Fitting a nanobody to the helices of an ABM domain protein

How do you hold a surface where oily and polar side chains sit side by side? That is the problem posed by a helical patch on an ABM domain-containing protein from Gammaproteobacteria, where leucine, methionine and phenylalanine lie among glutamines, serines and charged residues. Our binder is a nanobody of 113 residues.

The target: MSFQLLVQFPVKPDQVDGFLQLLQGAKSRIAAAEGCEGVEVLHSTENPGKVVLSEIWQSKELHDAYAEKMRASGSMNAMAEFLAGAPESEFFEIS

The starting nanobody: QVQLQESGGGLVQAGGSLRLSCAASGNIEDLNLLGWYRQAPGKEREFVAAITLIGSSGYADSVKGRFTISRDNAKNTVYLQMNSLKPEDTAVYYCASILSGYWGQGTQVTVSS

Backbone model:
């Protein structure tokens, strides 16, 4: 059973273009991770600061392994400086 | 494959300035978010500053207003201008391709009082 992860980023207004470009570059790397089945970058048409990273994973465990590597590398601290607040995420079962 | 080569470290008195350089090469996707981390003896490596391909930048709170990150995309080089240096800035500074997880070998910055 595949899982959909949506990660919502509240991006600082003056950082949106840079953050979108950054996520387009990250897309290939996430897609290559073990267990990832797809990645899309979404930008809200109604809220210019809202960016969503949509990921499809074979399992939560494989996602958690990738996420731990990113946390351990300090990448999250670097990304946080582009955000107006904490990201929010949720897993969904794909029906 | 990413290669990162730091330069510009050294010994400087408190209140002084240094400019670090990092020559980067690799796939453009891996050079999208470049930046600097630092590690003092006995401490964990900590984020210092990052800059995107189009020039958007972010800084750790401890260096805001004192450090400026910039990049020259024609040369694939990232710079860290460090002003008003303090002894607590003493560390090995690493250039990084942040989301790709590549690191340089580091350059020592020592700030004496």
């Amino acid at each position: 059973m595949s899982f959909q992860l949506l990660v919502q980023f509240p991006v600082k207004p003056d950082q949106v273009d840079g953050f979108l470009q950054l996520l387009q570059g990250a897309k290939s790397r996430i897609a290559a991770a073990e267990g990832c089945e797809g990645v899309e970058v979404l930008h809200s048409t109604e809220n210019p600061g809202k960016v969503v990273l949509s990921e499809i994973w074979q399992s939560k465990e494989l996602h958690d392994a990738y996420a731990e590597k990113m946390r351990a590398s300090g990448s999250m601290n670097a990304m946080a400086e582009f955000l107006a607040g904490a990201p929010e995420s949720e897993f969904f079962e794909i029906s | 494959q990413v290669q990162l080569q730091e330069s510009g470290g050294g010994l400087v008195q408190a209140g002084g300035s240094l400019r670090l350089s990092c020559a980067a090469s690799g796939n453009i996707e891996d050079l999208n978010l470049l930046g600097w981390y630092r590690q003092a003896p006995g401490k964990e490596r900590e984020f210092v500053a990052a800059i995107t391909l189009i020039g958007s930048s972010g800084y750790a709170d401890s260096v805001k207003g004192r450090f400026t990150i910039s990049r020259d995309n024609a040369k694939n080089t990232v710079y860290l201008q460090m002003n008003s240096l303090k002894p607590e800035d003493t560390a090995v500074y690493y250039c990084a391709s942040i989301l790709s997880g590549y690191w340089g070998q580091g350059t020592q910055v020592t700030v004496s009082s």

Every structure and outcome here is a model's prediction, untested by experiment. Each mutant is built on and compared with the best design so far, the incumbent. Substitutions are always in the nanobody, numbered sequentially along its chain rather than by an antibody scheme.

Does Leu53Lys match, exceed or trail the starting design? It is predicted to trail it. Leu53, in CDR2, rests against the target's Gln21. With lysine the model finds no convincing arrangement, perhaps because this version of the interface needs that packing.

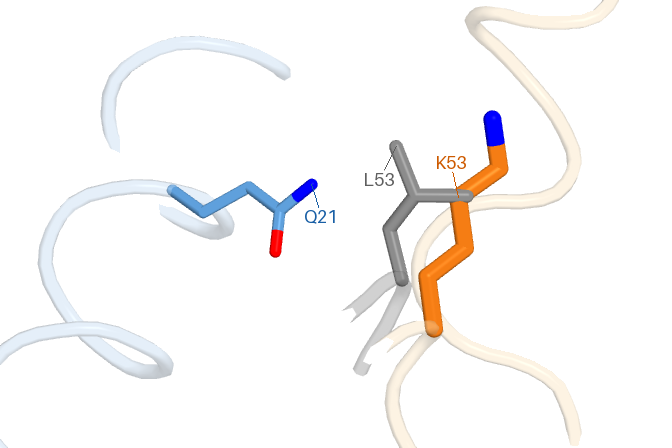
Leu53Lys beside the target's Gln21, with the old side chain gray, the new one orange and target residues blue. Throughout, dashed lines are the polar contacts of just the one model drawn; the discussion ignores those that don't recur across predictions.

Does Tyr59Lys weaken or strengthen the association? The model says it strengthens it, making this the incumbent. The contacts do not explain why: either CDR2 residue only grazes the target's Glu81, and the binder's Ser56 loses its hold on Gln15 and Phe82.

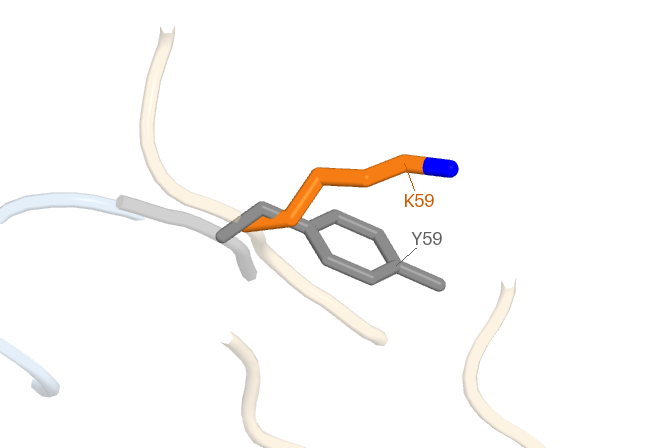
Tyr59Lys, with no target residue near enough to draw.

Does Ser100Asp make the nanobody stick better? No, predicted binding stays roughly level, so serine stays. This CDR3 serine hydrogen-bonds to the target's Arg29. Aspartate could in principle form a salt bridge there, but it hardly reaches the arginine.

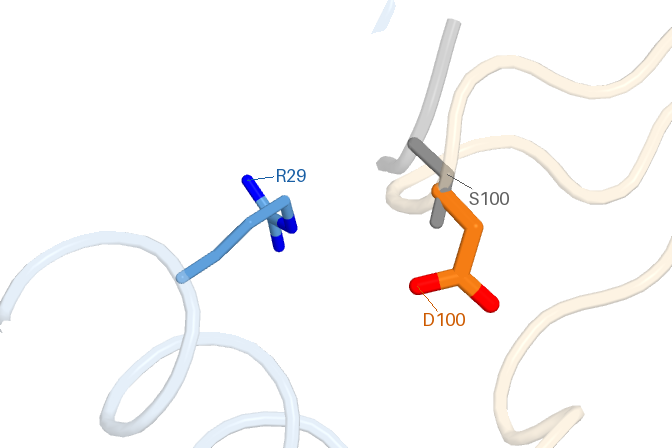
Ser100Asp and the target's Arg29.

If we introduce Gly58Arg, does binding go down? Yes, the prediction drops sharply, with no reliable complex. Gly58 in CDR2 lies just off the target's Glu81 and Phe82. Arginine probably needs more room than exists here, however attractive the nearby acid.

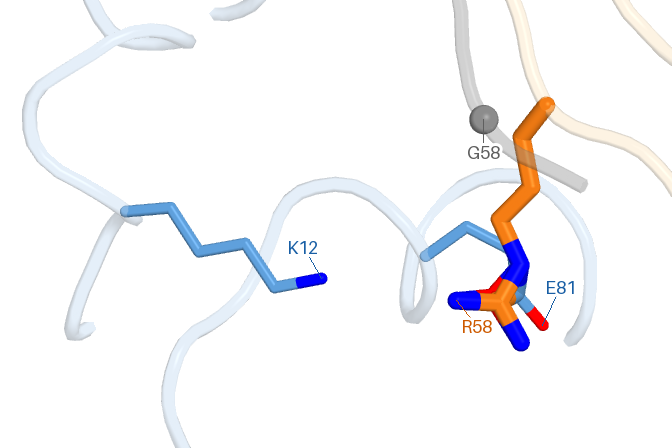
Gly58Arg with the target's Lys12 and Glu81.

How would Ile54Glu + Ser56Leu change the interaction? It would be expected to weaken greatly, and no dependable pose emerges. In CDR2, Ile54 covers the target's Asp17 and Gly18, while Ser56 skims Gln15, Gly18 and Phe82. An acid beside Asp17 may be repelled, though leucine could share the blame.

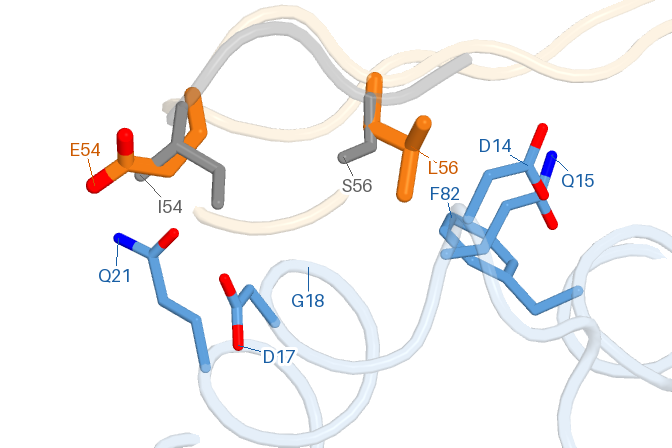
Ile54Glu + Ser56Leu near the target's Gln15, Asp17, Gly18 and Phe82.

Would Gly58Ala loosen the nanobody's grip? No, the modelled grip tightens, and alanine is carried forward. Its methyl group settles against the target's Glu81 and Phe82, apparently filling a gap too small for arginine. The binder's Asn32 also gains a hydrogen bond to Gln21, although its Lys64 now approaches the target's like-charged Lys12.

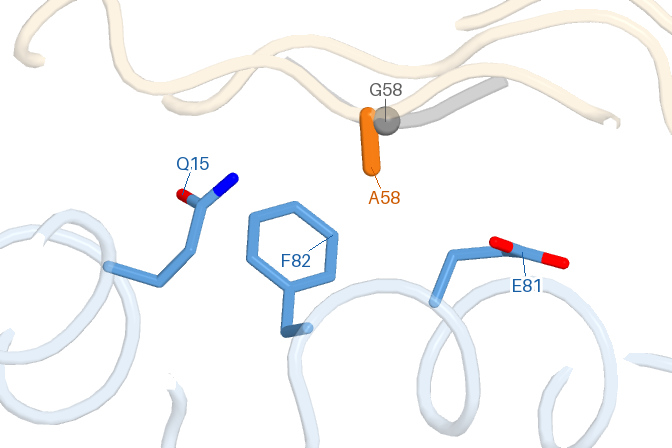
Gly58Ala with the target's Gln15, Glu81 and Phe82.

How does Leu33Phe compare with the incumbent? It exceeds it in predicted binding and takes over. This CDR1 residue keeps its contacts with the target's Leu22 and Phe82 and now reaches Ala78, so the larger ring likely fills the hydrophobic patch better. The binder's Leu99 picks up Ala26, while Asn32 lets go of Leu22.

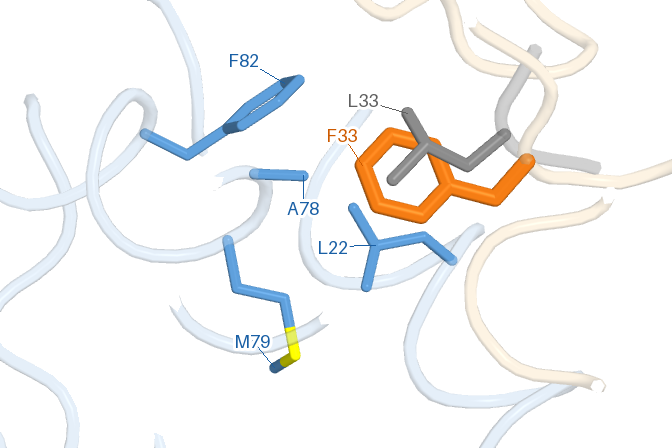
Leu33Phe among the target's Leu22, Ala78, Met79 and Phe82.

Is the association stronger or weaker with Phe33Asp? Far weaker, by the model, which cannot place the nanobody with confidence. Aspartate gives up the ring's packing and would presumably bury a charge against the target's Leu22, Ala78 and Phe82, none of which can replace the water it sheds.

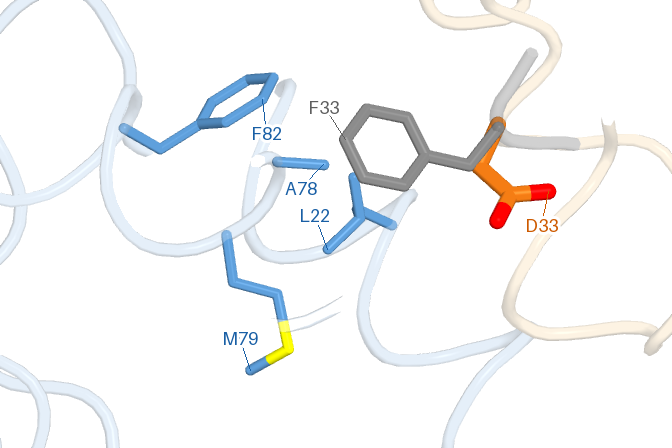
Phe33Asp among the target's Leu22, Ala78, Met79 and Phe82.

Does Asn32Ile + Thr52Val help the binder stick? Yes, computed binding improves, and both are kept. In CDR1, Ile32 leans on the target's Gln21, which asparagine by now only brushed. In CDR2, Val52 retains threonine's contacts with Gly18, Leu22 and Phe82 and adds Gln21, as does the binder's Ile54. Swapping polar groups for hydrocarbon plausibly suits this patch, but neither substitution can claim the gain alone.

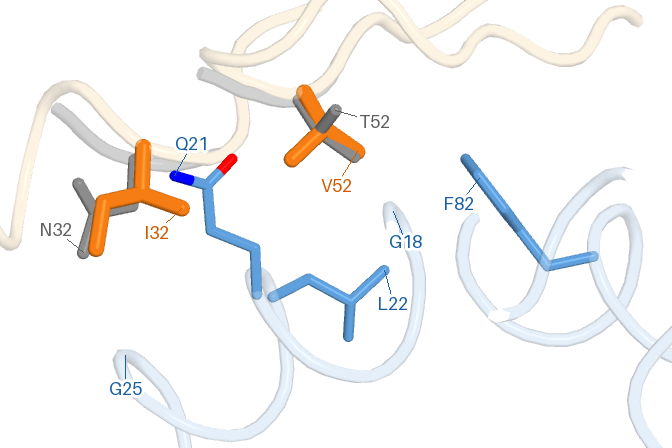
Asn32Ile + Thr52Val with the target's Gly18, Gln21, Leu22 and Phe82.

Does binding fall with Gly101Pro? Yes, steeply in the prediction, leaving no trustworthy pose. Gly101 has only a glancing contact with the target's Ser73, so the likelier cause is loop shape: proline restricts the CDR3 backbone where glycine allows unusual angles.

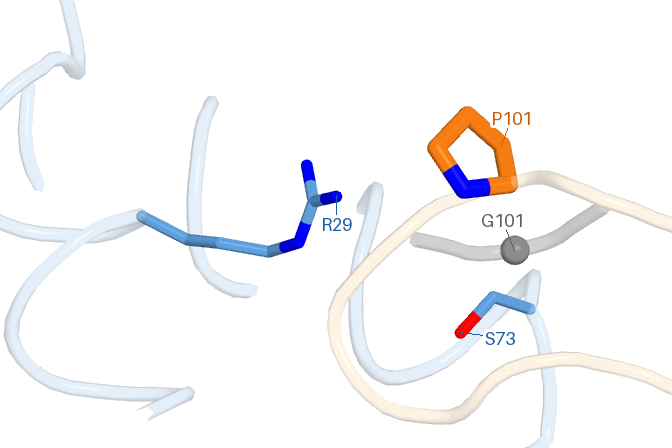
Gly101Pro laid onto the earlier design's pose, with the target's Arg29 and Ser73.

What would Glu29Asn + Leu53Lys do to the interaction? The model expects it to strengthen, and the pair joins the incumbent. In CDR1, Asn29 hydrogen-bonds to the target's Ser28, which glutamate had come to touch only lightly. Lys53 eases off Gln21, and the binder's Leu99 shifts from Gly25 and Arg29 toward Ser75 and Met79. The same lysine fared worse earlier, so its effect seems to depend on the surrounding sequence.

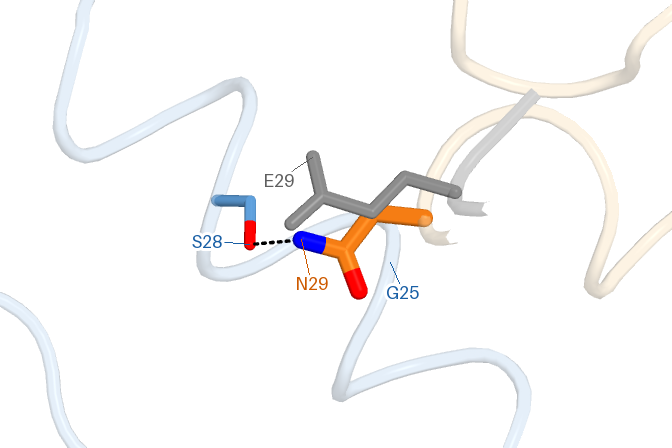
Glu29Asn with the target's Gly25 and Ser28.

Would the Phe33Met + Val52Gln mutant lose grip? Yes, its predicted grip loosens drastically, with no credible complex. Both original residues press on the target's Leu22 and Phe82. Methionine lacks the ring's broad face and glutamine is longer and more polar than valine, so either could disturb this cluster.

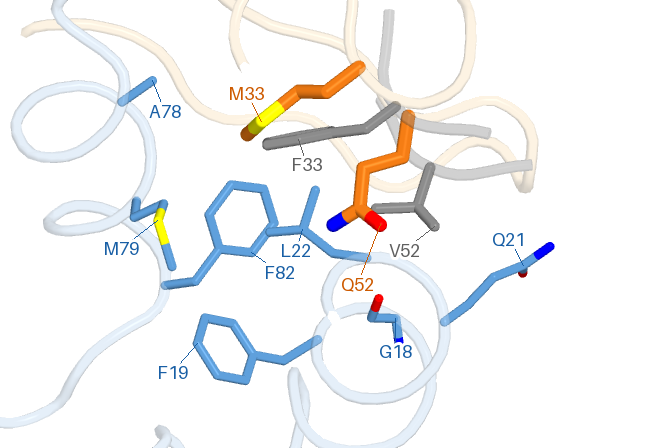
Phe33Met + Val52Gln near the target's Gly18, Leu22, Ala78 and Phe82.

Does Val52Asn + Ser100Thr keep pace with the incumbent? It falls far short in the model, and its pose is uncertain. Ser100 now scarcely meets the target's Arg29, whereas Val52 nestles among Gly18, Gln21, Leu22 and Phe82. That makes the amide the likelier culprit, though threonine is not cleared.

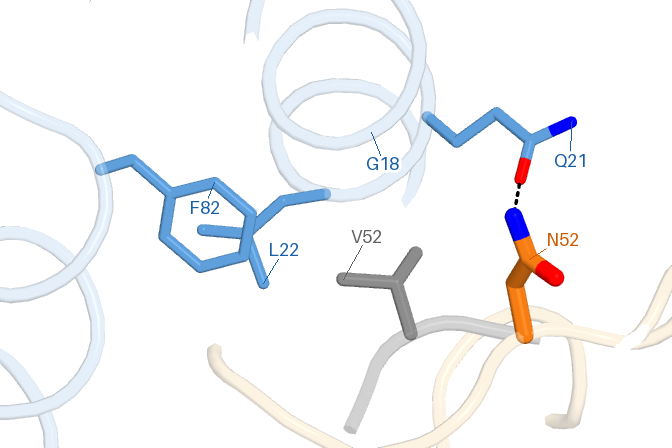
Val52Asn with the target's Gly18, Gln21, Leu22 and Phe82.

Does Ile32Ser + Phe33Tyr strengthen or weaken the association? It is predicted to weaken it severely. Tyr33 keeps the ring contacts and even hydrogen-bonds to the backbone of the target's Ala78, but Ser32 gives up the packing on Gln21. The binder also loses links from Asn29 to Ser28, Asp30 to Arg29 and Tyr37 to Gly74. The added hydroxyl, the smaller neighbour or both may shift the fit.

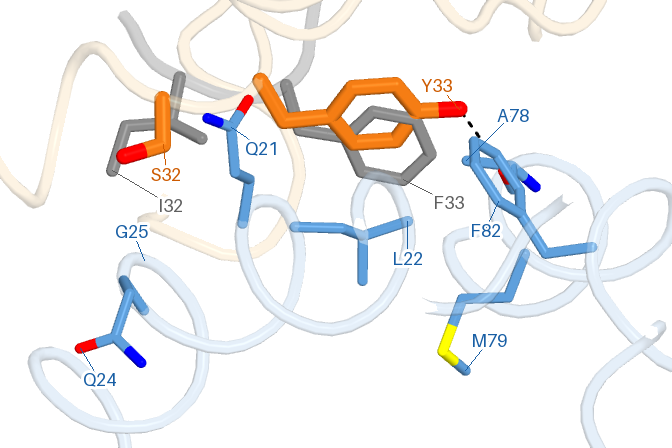
Ile32Ser + Phe33Tyr near the target's Gln21, Leu22, Ala78 and Phe82.

Is Ile54Gly + Ser56Asp any stickier? No, modelled binding gets worse. Asp56 gains a hydrogen bond to the backbone of the target's Gly18, and Gly54 keeps a backbone bond to Gln21. But isoleucine's cover over Asp17, Gly18 and Gln21 disappears, and the binder's Val52 slips off Gln21 and Phe82. The lost packing probably outweighs the new bond.

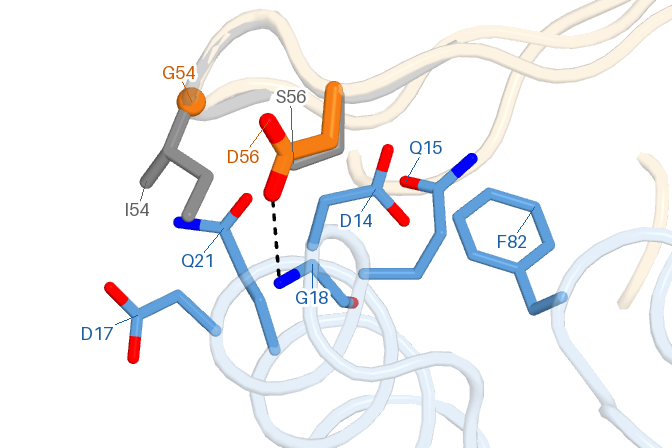
Ile54Gly + Ser56Asp near the target's Asp17, Gly18, Gln21 and Phe82.

If we go back with Lys59Tyr, does binding drop? No, the prediction holds steady, and lysine stays. Neither residue does more than graze the target's Glu81, and the backbone bond to Ser75 simply passes from the binder's Leu99 to Ile98. Lysine's earlier advantage is not apparent in this background.

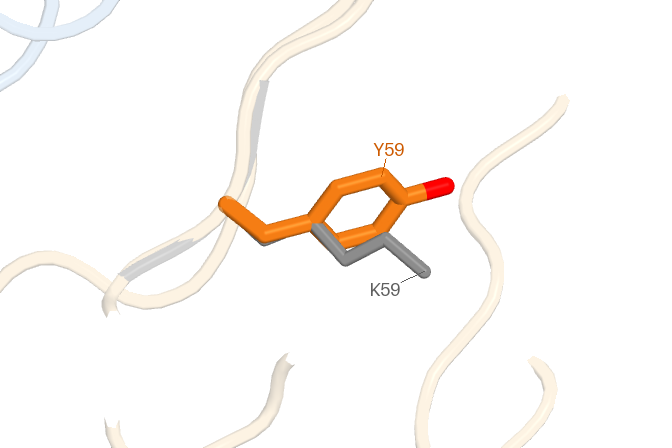
Lys59Tyr, with no target residue near enough to draw.

How would Ser100His affect the interaction? It would weaken it, according to the model. Histidine lies against the target's Arg29 and forms hydrogen bonds with it and with the Gly25 backbone, so its own contacts do not explain the decline. The binder's Leu99 trades packing on Ser75 for Leu22, which may signal a less favorable loop position.

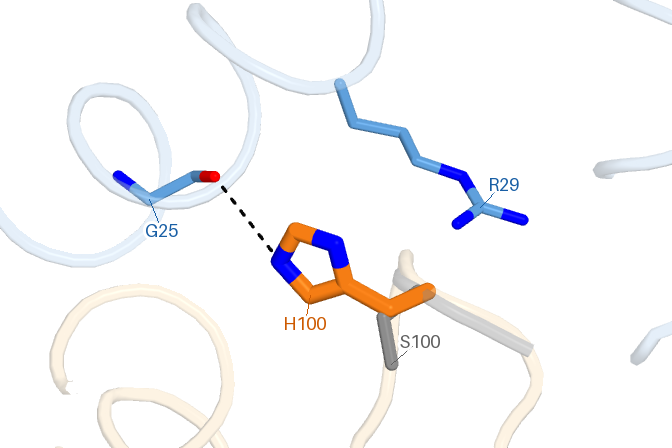
Ser100His with the target's Gly25 and Arg29.

Would Tyr102Arg cost any grip? No, the computed grip is about the same, and the incumbent stands. This CDR3 tyrosine only skirts the target's Arg29, and arginine finds no lasting partner, so little seems at stake. The binder's Leu99 swings back toward Gly25 and Arg29 without evident cost.

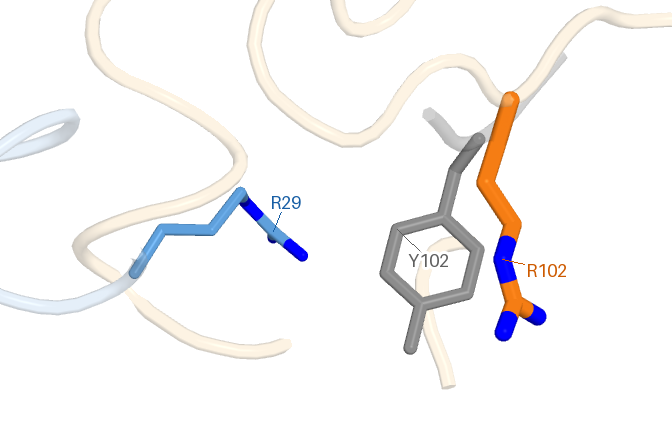
Tyr102Arg and the target's Arg29.

Does Ser57Tyr + Ser100Trp surpass the incumbent? No, it is predicted to fall short. In CDR2, Tyr57 merely preserves serine's backbone bond to the target's Gln15. Trp100 lies on Arg29, but the binder's Asp30 loses its salt bridge to that arginine, and Leu99 leaves Ser75. Bulk at 100 may be disruptive, as histidine hinted, though tyrosine could contribute.

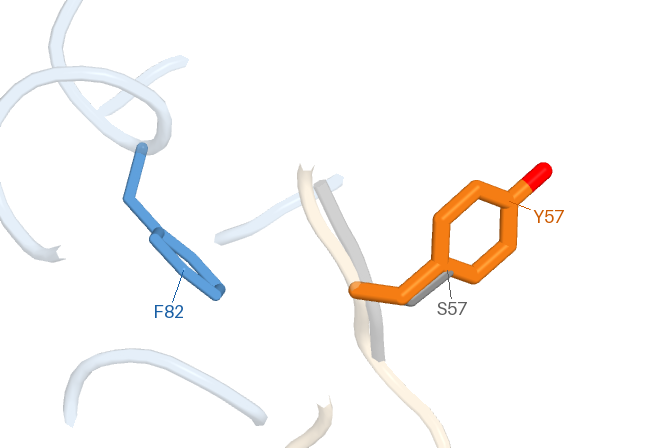
Ser57Tyr with the target's Phe82.

The best design overall therefore carries Glu29Asn + Asn32Ile + Leu33Phe + Thr52Val + Leu53Lys + Gly58Ala + Tyr59Lys. It is predicted to bind far better than the start, with a confidently modelled interface.

Its sequence: QVQLQESGGGLVQAGGSLRLSCAASGNINDLIFLGWYRQAPGKEREFVAAIVKIGSSAKADSVKGRFTISRDNAKNTVYLQMNSLKPEDTAVYYCASILSGYWGQGTQVTVSS

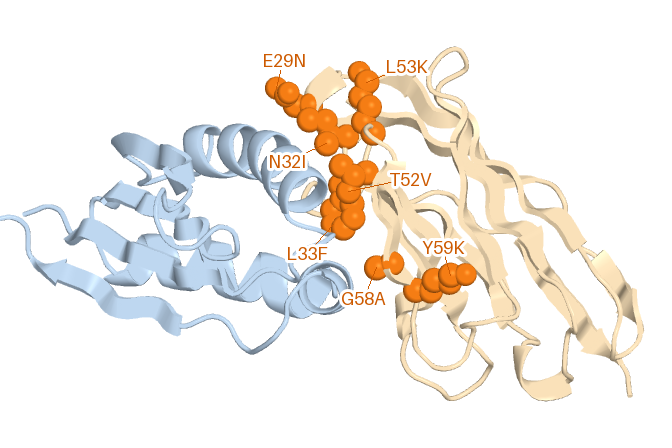
The final complex, with the target pale blue, the binder pale orange and side chains that differ from the start as orange spheres.

What does this target want? The predictions favor close nonpolar packing around its Leu22, Ala78 and Phe82, supplied by phenylalanine at binder position 33, compact valine at 52 and small alanine at 58. Isoleucines at 32 and 54 extend the cover over Gln21. On the Ser75 and Ala78 side, the binder's Phe47, Ile98 and Leu99 add packing, though none was varied.

Polar links surround that core: the binder's Asn29 to Ser28, Asp30 to Arg29, Ser57 to Gln15, and framework Tyr37 and Arg45 to the target's backbone around Ser73 and Gly74. Positions 59 and 102 appear more forgiving.

The predictions argue against a charge at 33, a long side chain at 58, proline at 101 and, less firmly, bulk at 100. Paired substitutions also caution against amides at 52 and against removing the isoleucines at 32 or 54. Here, an extra hydrogen bond is not expected to make up for lost packing.